# Antibody variants against a putative pterin-4-alpha-carbinolamine dehydratase

The target is a putative pterin-4-alpha-carbinolamine dehydratase from Pontibacillus.

Target sequence: MSTLSQTEIKQKHEDIPQWEVKDEVEIERVYTFAQYKDGLEFVQQIGTIADEKDHHPSIRLEYKEVIVALTSHDVGGLTNRDFDLAQRFDEVYENRK

Starting antibody Fv, numbered sequentially along each chain: VH: QVQLQESGPGLVKPSETLSLTCTVSGFPISEQHWHWVRQAPGKGLEWLGVIYPSGRTRYNTPFTSRLTISVDTSKNQFSLKLSSVTAADTAVYYCARRNSQYLDHWGQGTLVTVSS VL: EIVLTQSPDFQSVTPKEKVTITCRASQSVDYNLHWYQQKPDQSPKLLIKHSSELASGIPSRFSGSGSGTDFTLTINSLEAEDAATYYCQQYNNGPITFGQGTKLEIK

This is the structural model for those sequences.
């Protein structure tokens, strides 16, 4: 498994436009919630998915926000796994609406 | 809550342009990815293309010269134009919303017949 | 382009029996394989997402499994209303593609 090219990252970013691509090695999104408890439930849901896929984000739970960051540490950059997982997290957020 | 509905002429003459509109209700069209899929009578599903939130489009290879997908955010609609049609373009046309990697909401479909 | 090949193309089945449909991808799609049910004169309906997750409102007699290139849709104890055409679909890194479909009829 190797890191994605700049062209591949730009293409895959179109699938997750609310995420920020940082230095072509990390992607990050801020999710917002009306209440702290909603963010906590979201963290539990995405944590479960991360365990199932054996690929784990950085997660920061704030009062009304959850900040999620993804990278593939084993290869030192972004891979398909990062973008697939980001789409799964966006799916969870969409389905909670 | 999210609903999609196709509209447009059911009959198109050969060599003319097939034009369809999908009206989206219950969801802001600028916030998701929107697809067109068709199905010839008695045949399987054929993906035509997508319009991204950025406004960029991607078309299935056989259609790149004939297909245009566009969006009108003020009407919460997206549309399909397929030029130079033949009888082979006779199909039920579906619009659909992508969620993650699958199409979670579909319109009811509209039959377009290409005939003289 | 990733080609999805379903098997069988057609099956005549008996109510209450177990039905298995397969989908084979020309290259790995990991778990990104989804199933749709289409009844006559209706639009497709999402049945299973991400290989094995039931979509909202889908009866528990439906299940999915597989990863990589080989996937299975199972209907345990078939109901008459399950007579339909079933499609697998992927979107891993390229255009969306569908399998050619598997039509189930009730004997």
């Amino acid at each position: 498994m190797s890191t994605l090219s700049q062209t591949e990252i730009k293409q895959k970013h179109e699938d997750i436009p609310q995420w920020e691509v940082k230095d072509e090695v990390e992607i990050e999104r801020v999710y917002t919630f009306a209440q702290y408890k909603d963010g906590l439930e979201f963290v539990q849901q995405i944590g479960t998915i991360a365990d199932e896929k054996d690929h784990h984000p950085s997660i920061r739970l704030e009062y009304k926000e959850v900040i999620v960051a993804l990278t593939s540490h084993d290869v030192g950059g972004l891979t398909n796994r990062d973008f697939d997982l980001a789409q799964r997290f966006d799916e969870v957020y969409e389905n909670r609406k | 809550q999210v609903q999609l509905q196709e509209s447009g002429p059911g009959l198109v003459k050969p060599s003319e342009t097939l034009s369809l509109t999908c009206t989206v209700s219950g969801f802001p069209i600028s916030e998701q990815h929107w697809h067109w899929v068709r199905q010839a009578p008695g045949k399987g599903l054929e993906w035509l293309g997508v319009i991204y939130p950025s406004g960029r489009t991607r078309y299935n290879t056989p259609f790149t010269s004939r297909l245009t997908i566009s969006v009108d955010t003020s009407k919460n609609q997206f549309s399909l134009k397929l030029s130079s049609v033949t009888a082979a373009d006779t199909a039920v046309y579906y619009c659909a919303r992508r969620n993650s990697q699958y199409l979670d909401h579909w319109g009811q479909g509209t039959l377009v017949t290409v005939s003289s | 382009e990733i080609v999805l090949t379903q098997s069988p193309d057609f099956q005549s089945v008996t109510p209450k029996e177990k039905v298995t449909i397969t989908c084979r991808a020309s290259q790995s799609v990991d778990y990104n394989l989804h199933w749709y049910q289409q009844k006559p004169d209706q639009s497709p309906k999402l049945l299973i997402k991400h290989s094995s997750e039931l979509a909202s409102g889908i009866p528990s007699r439906f299940s999915g499994s597989g990863s990589g290139t080989d996937f299975t849709l199972t209907i345990n104890s078939l109901e008459a209303e399950d007579a339909a055409t079933y499609y697998c679909q992927q979107y891993n890194n390229g255009p969306i593609t569908f399998g050619q479909g598997t039509k189930l009829e009730i004997k």

All structures and outcomes here are computed predictions, untested by experiment.

## Trial 1: Heavy-chain Y102I

Q: Heavy-chain Y102, in CDR-H3, rests against target E91 and hydrogen bonds to it. What does isoleucine do here?

A: The modelled interaction gets weaker. Isoleucine hardly reaches target E91, so the tyrosine's length and hydroxyl probably matter. The start remains the running best.

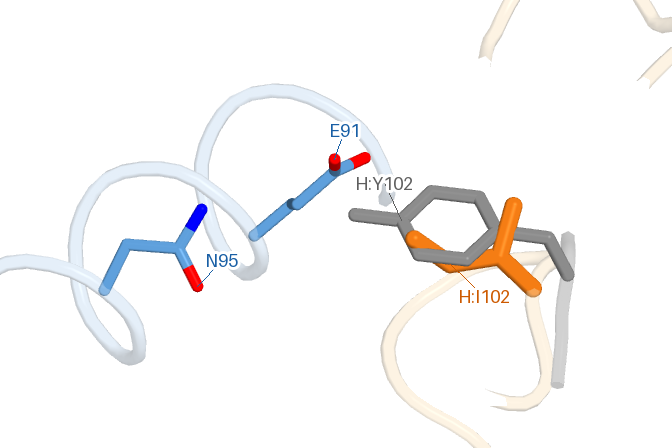
Heavy-chain Y102I near target E91 and N95, with the old side chain gray, the new one orange and target residues blue. Only one of the repeated predictions is pictured each time, with dashes for its possible hydrogen bonds; a bond that most other predictions lack is treated as absent in the text.

## Trial 2: Heavy-chain Y102D

Q: What if aspartate replaces that same tyrosine beside target E91?

A: Predicted affinity is far lower, and the binder cannot be placed with confidence. A plausible cause is trading a hydrogen bond donor for a charge that repels the glutamate.

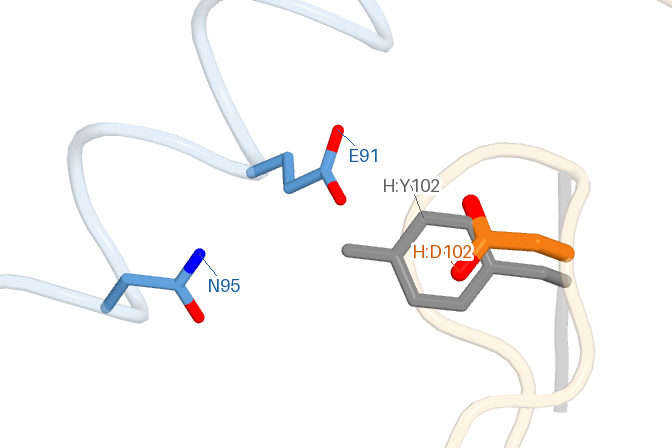
Heavy-chain Y102D with target E91 and N95.

## Trial 3: Light-chain N92Y

Q: Light-chain N92, in CDR-L3, only grazes target D84. How does tyrosine compare?

A: It outperforms the start in silico and becomes the running best. The ring lies against target N80 and D84, probably covering surface that asparagine leaves open. The heavy chain also adjusts, with its Y52 gaining a hydrogen bond to target D15 and its R97 losing a salt bridge to target E94.

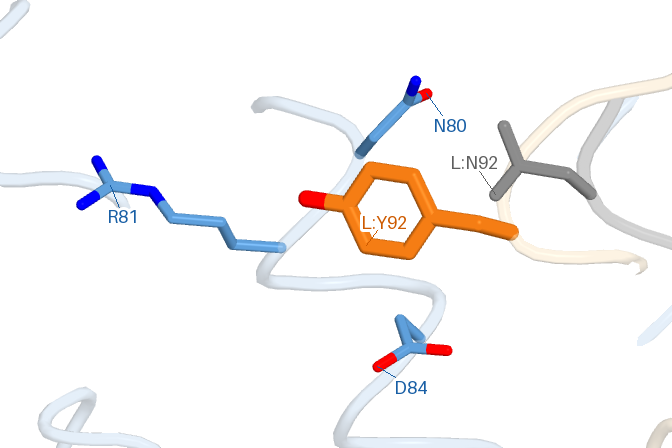
Light-chain N92Y with target N80, R81 and D84.

## Trial 4: Light-chain N93D

Q: Next door, light-chain N93 hydrogen bonds to target K12. What happens with aspartate?

A: Predicted affinity is higher, and the mutation is kept. Aspartate forms a salt bridge with target K12 and nestles against target N80, hydrogen bonding to it. The likely benefit is a complementary charge without extra bulk.

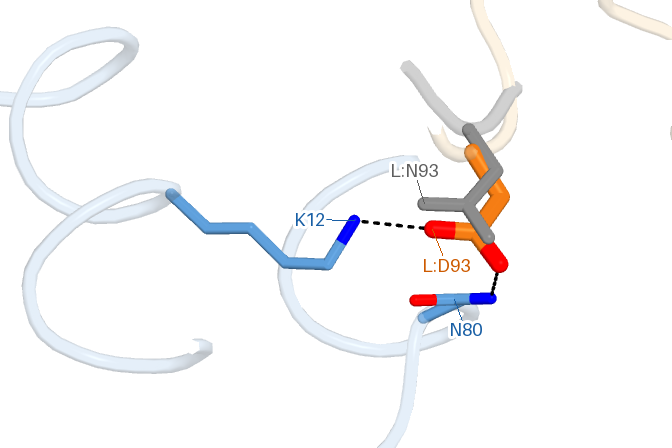
Light-chain N93D with target K12 and N80.

## Trial 5: Heavy-chain R56N

Q: Heavy-chain R56, in CDR-H2, makes a salt bridge with target E14 and sits near target K10. How does asparagine fare?

A: The modelled interaction gets stronger, so this mutation joins the running best. Asparagine stays against target E14, now through a hydrogen bond. Removing repulsion from the nearby lysine may outweigh the lost salt bridge.

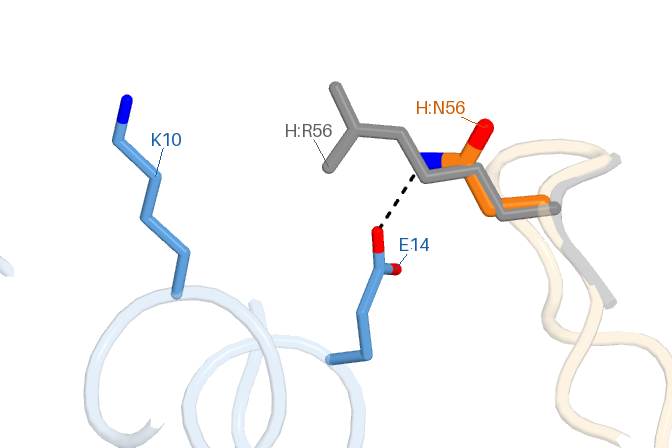
Heavy-chain R56N with target K10 and E14.

## Trial 6: Heavy-chain S100R

Q: Heavy-chain S100, in CDR-H3, touches target E91 and hydrogen bonds to it. What does arginine change?

A: The variant is inferior by the score. Arginine forms salt bridges with target D90 and E94, but gives up the serine's hydrogen bond and approaches positively charged target R29. Those costs may exceed the gains.

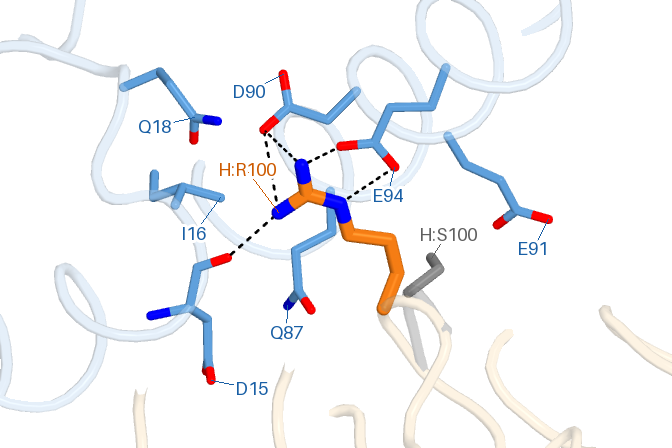
Heavy-chain S100R among target residues including D15, Q87, D90, E91 and E94.

## Trial 7: Light-chain H50D

Q: Light-chain H50, in CDR-L2, lies against target R88 and E91, hydrogen bonding to the latter. How does aspartate perform?

A: It underperforms the running best in silico. It makes salt bridges with target K53 and R88, but leaves target E91, which also loses its hydrogen bond to heavy-chain S100. Histidine seems better suited to a spot bordered by both charges.

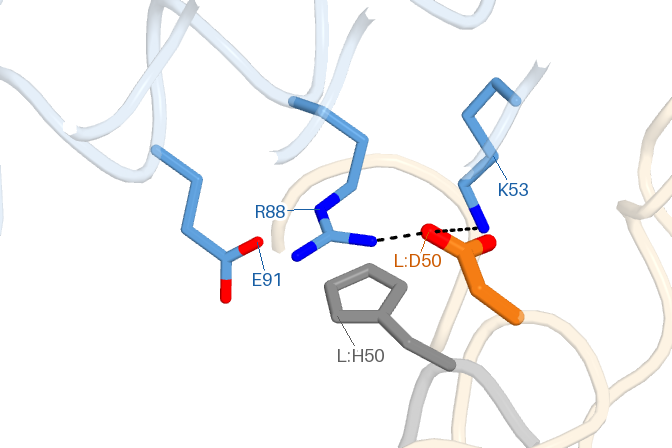
Light-chain H50D with target K53, R88 and E91.

## Trial 8: Light-chain H50W

Q: What if tryptophan takes this histidine's place against target R88 and E91?

A: The modelled interaction gets much weaker. Tryptophan still hydrogen bonds to target E91 and contacts target D84 and R88, but heavy-chain Q101 loses its hydrogen bonds to target D84. The larger ring probably crowds its neighbours.

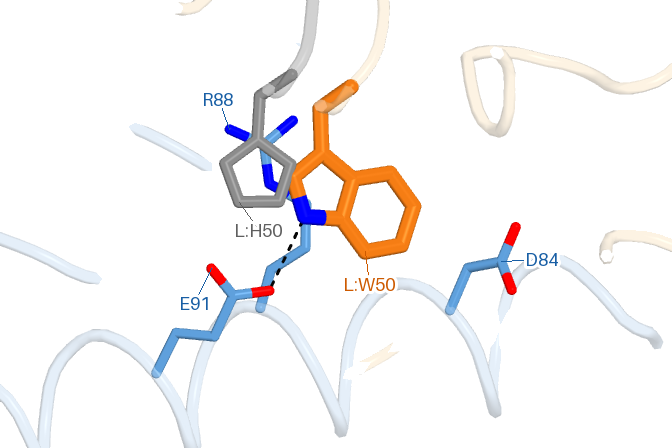
Light-chain H50W with target D84, R88 and E91.

## Trial 9: Light-chain N32K

Q: Light-chain N32, in CDR-L1, hydrogen bonds to target D84. What is the effect of lysine?

A: Predicted affinity is lower. Lysine forms a salt bridge with that aspartate, but the binder shifts, losing some heavy-chain contacts with target Q11 and E14. The longer side chain may not fit the original arrangement.

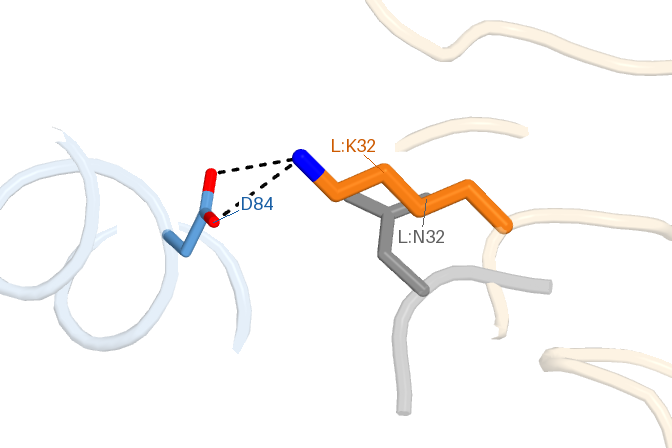
Light-chain N32K with target D84.

## Trial 10: Heavy-chain R58S

Q: Heavy-chain R58, in CDR-H2, leans on target Q11 and hydrogen bonds to it. What happens with serine?

A: Predicted affinity is about the same, and the running best keeps arginine. Serine scarcely reaches target Q11, suggesting that this contact contributes little.

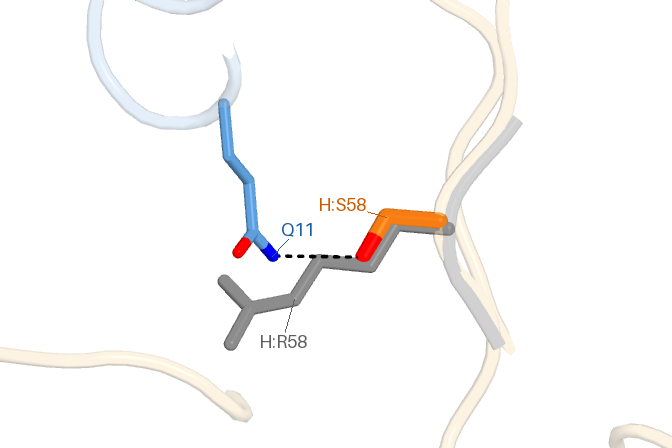
Heavy-chain R58S with target Q11.

## Trial 11: Light-chain N32W

Q: How does tryptophan compare with light-chain N32, a hydrogen bond partner of target D84?

A: It is far inferior by the score. The ring sits against target D84 and R88 without the hydrogen bond, and the binder shifts, as it does with lysine. Both results suggest room for only a small side chain.

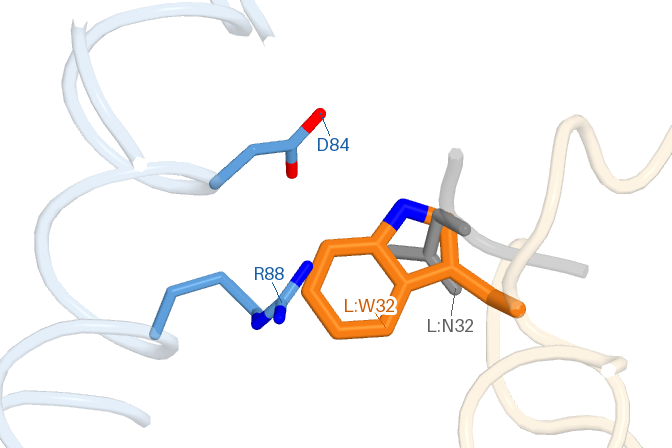
Light-chain N32W with target D84 and R88.

## Trial 12: Light-chain H50Y

Q: Light-chain H50 contacts target R88 and E91. What does tyrosine do in its place?

A: Predicted affinity is much lower. Tyrosine stays against target R88, but neither it nor heavy-chain S100 hydrogen bonds to target E91. Taken together, the replacements suggest that this position needs both compact size and a bond to that glutamate.

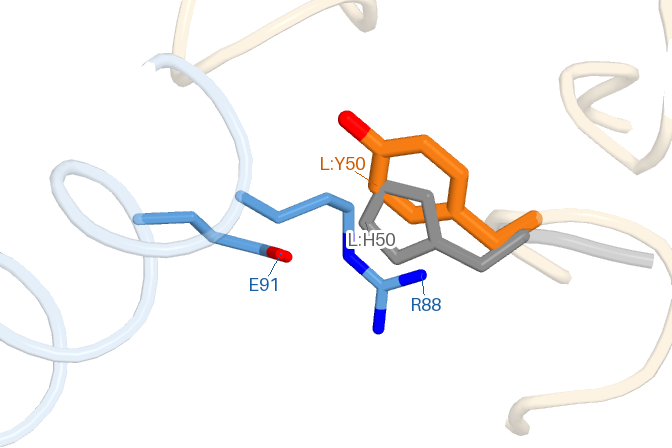
Light-chain H50Y with target R88 and E91.

## Trial 13: Heavy-chain H33K

Q: Heavy-chain H33, in CDR-H1, rests on target D15. How does lysine fare?

A: The modelled interaction is essentially unchanged, so histidine stays. Lysine keeps the contact and adds a hydrogen bond to the backbone of target D15, while heavy-chain Q101 loses its bond to target Q87. Gains and losses may cancel.

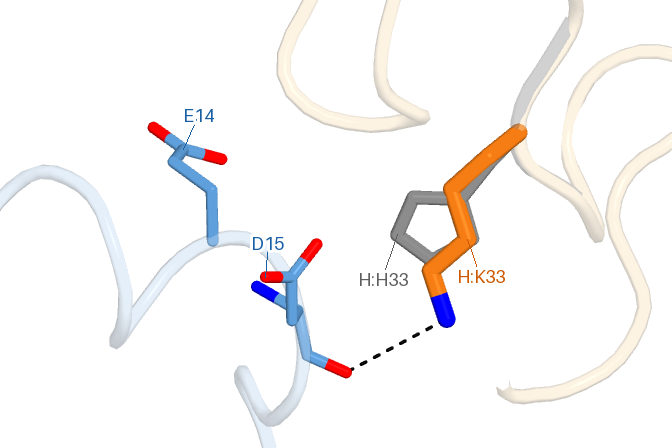
Heavy-chain H33K with target E14 and D15.

## Trial 14: Light-chain Y92P

Q: Light-chain Y92 lies against target N80 and D84. What if it becomes proline?

A: The variant underperforms by a wide margin in silico. Proline only brushes target K12, D15 and D84. Losing the ring's packing probably hurts, and proline may also distort the loop.

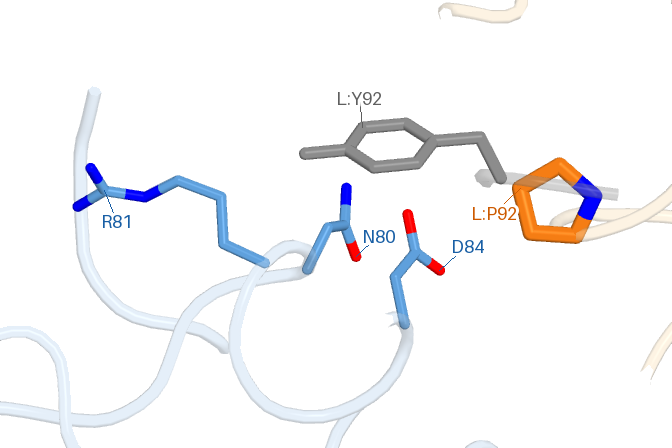
Light-chain Y92P with target N80, R81 and D84.

## Trial 15: Light-chain Y31R

Q: Light-chain Y31, in CDR-L1, sits against target E52 and K53. What does arginine change?

A: The variant is roughly level by the score, and tyrosine is retained. Arginine makes only faint contact with either residue, so this packing appears dispensable.

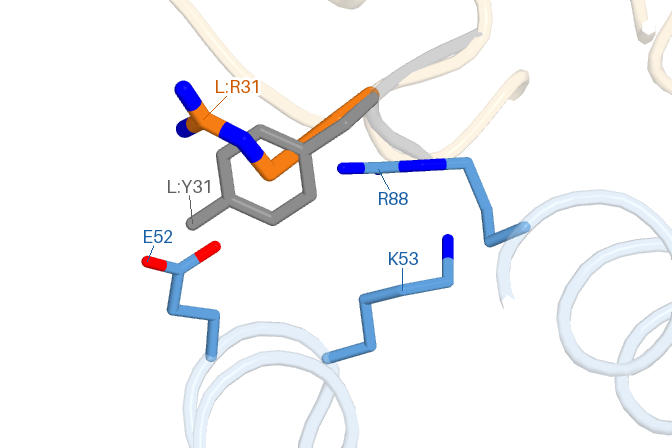
Light-chain Y31R with target E52, K53 and R88.

## The overall best design

The design from trial 5 ranks highest, combining light-chain N92Y and N93D with heavy-chain R56N. Its predicted affinity is far higher than the start's, and its interface is modelled with confidence.

Final sequence: VH: QVQLQESGPGLVKPSETLSLTCTVSGFPISEQHWHWVRQAPGKGLEWLGVIYPSGNTRYNTPFTSRLTISVDTSKNQFSLKLSSVTAADTAVYYCARRNSQYLDHWGQGTLVTVSS VL: EIVLTQSPDFQSVTPKEKVTITCRASQSVDYNLHWYQQKPDQSPKLLIKHSSELASGIPSRFSGSGSGTDFTLTINSLEAEDAATYYCQQYYDGPITFGQGTKLEIK

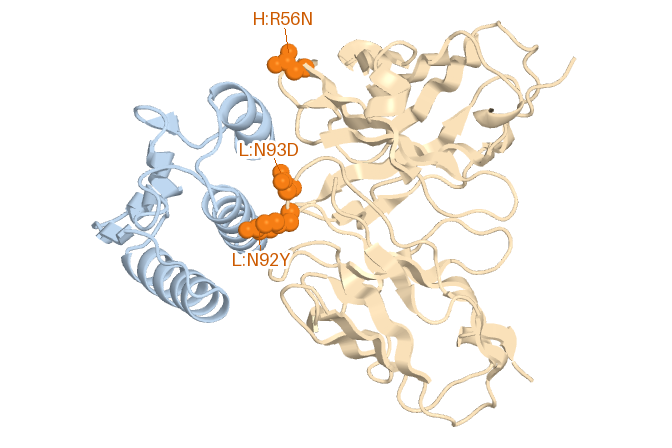
The whole final complex, with the target pale blue, the binder pale orange and side chains that differ from the start as orange spheres.

## What this target wants from a binder

The predictions favor hydrogen bond donors around the acidic residues on the target's helices. Heavy-chain Y102 and S100 and light-chain H50 serve target E91, while the small, polar light-chain N32 and heavy-chain Q101 (never varied here) engage target D84.

They also favor an aromatic ring at light-chain 92 against target N80 and D84, an acid at light-chain 93 facing target K12, and a neutral polar residue at heavy-chain 56 near target K10 and E14. Heavy-chain 33 and 58 and light-chain 31 each tolerate the replacement tried.

The changes to avoid, by these predictions, are larger side chains at light-chain 32 and 50, proline at light-chain 92, and acids in place of the donors to target E91. A new salt bridge seems a poor trade when it shifts the binder or costs a well-placed hydrogen bond.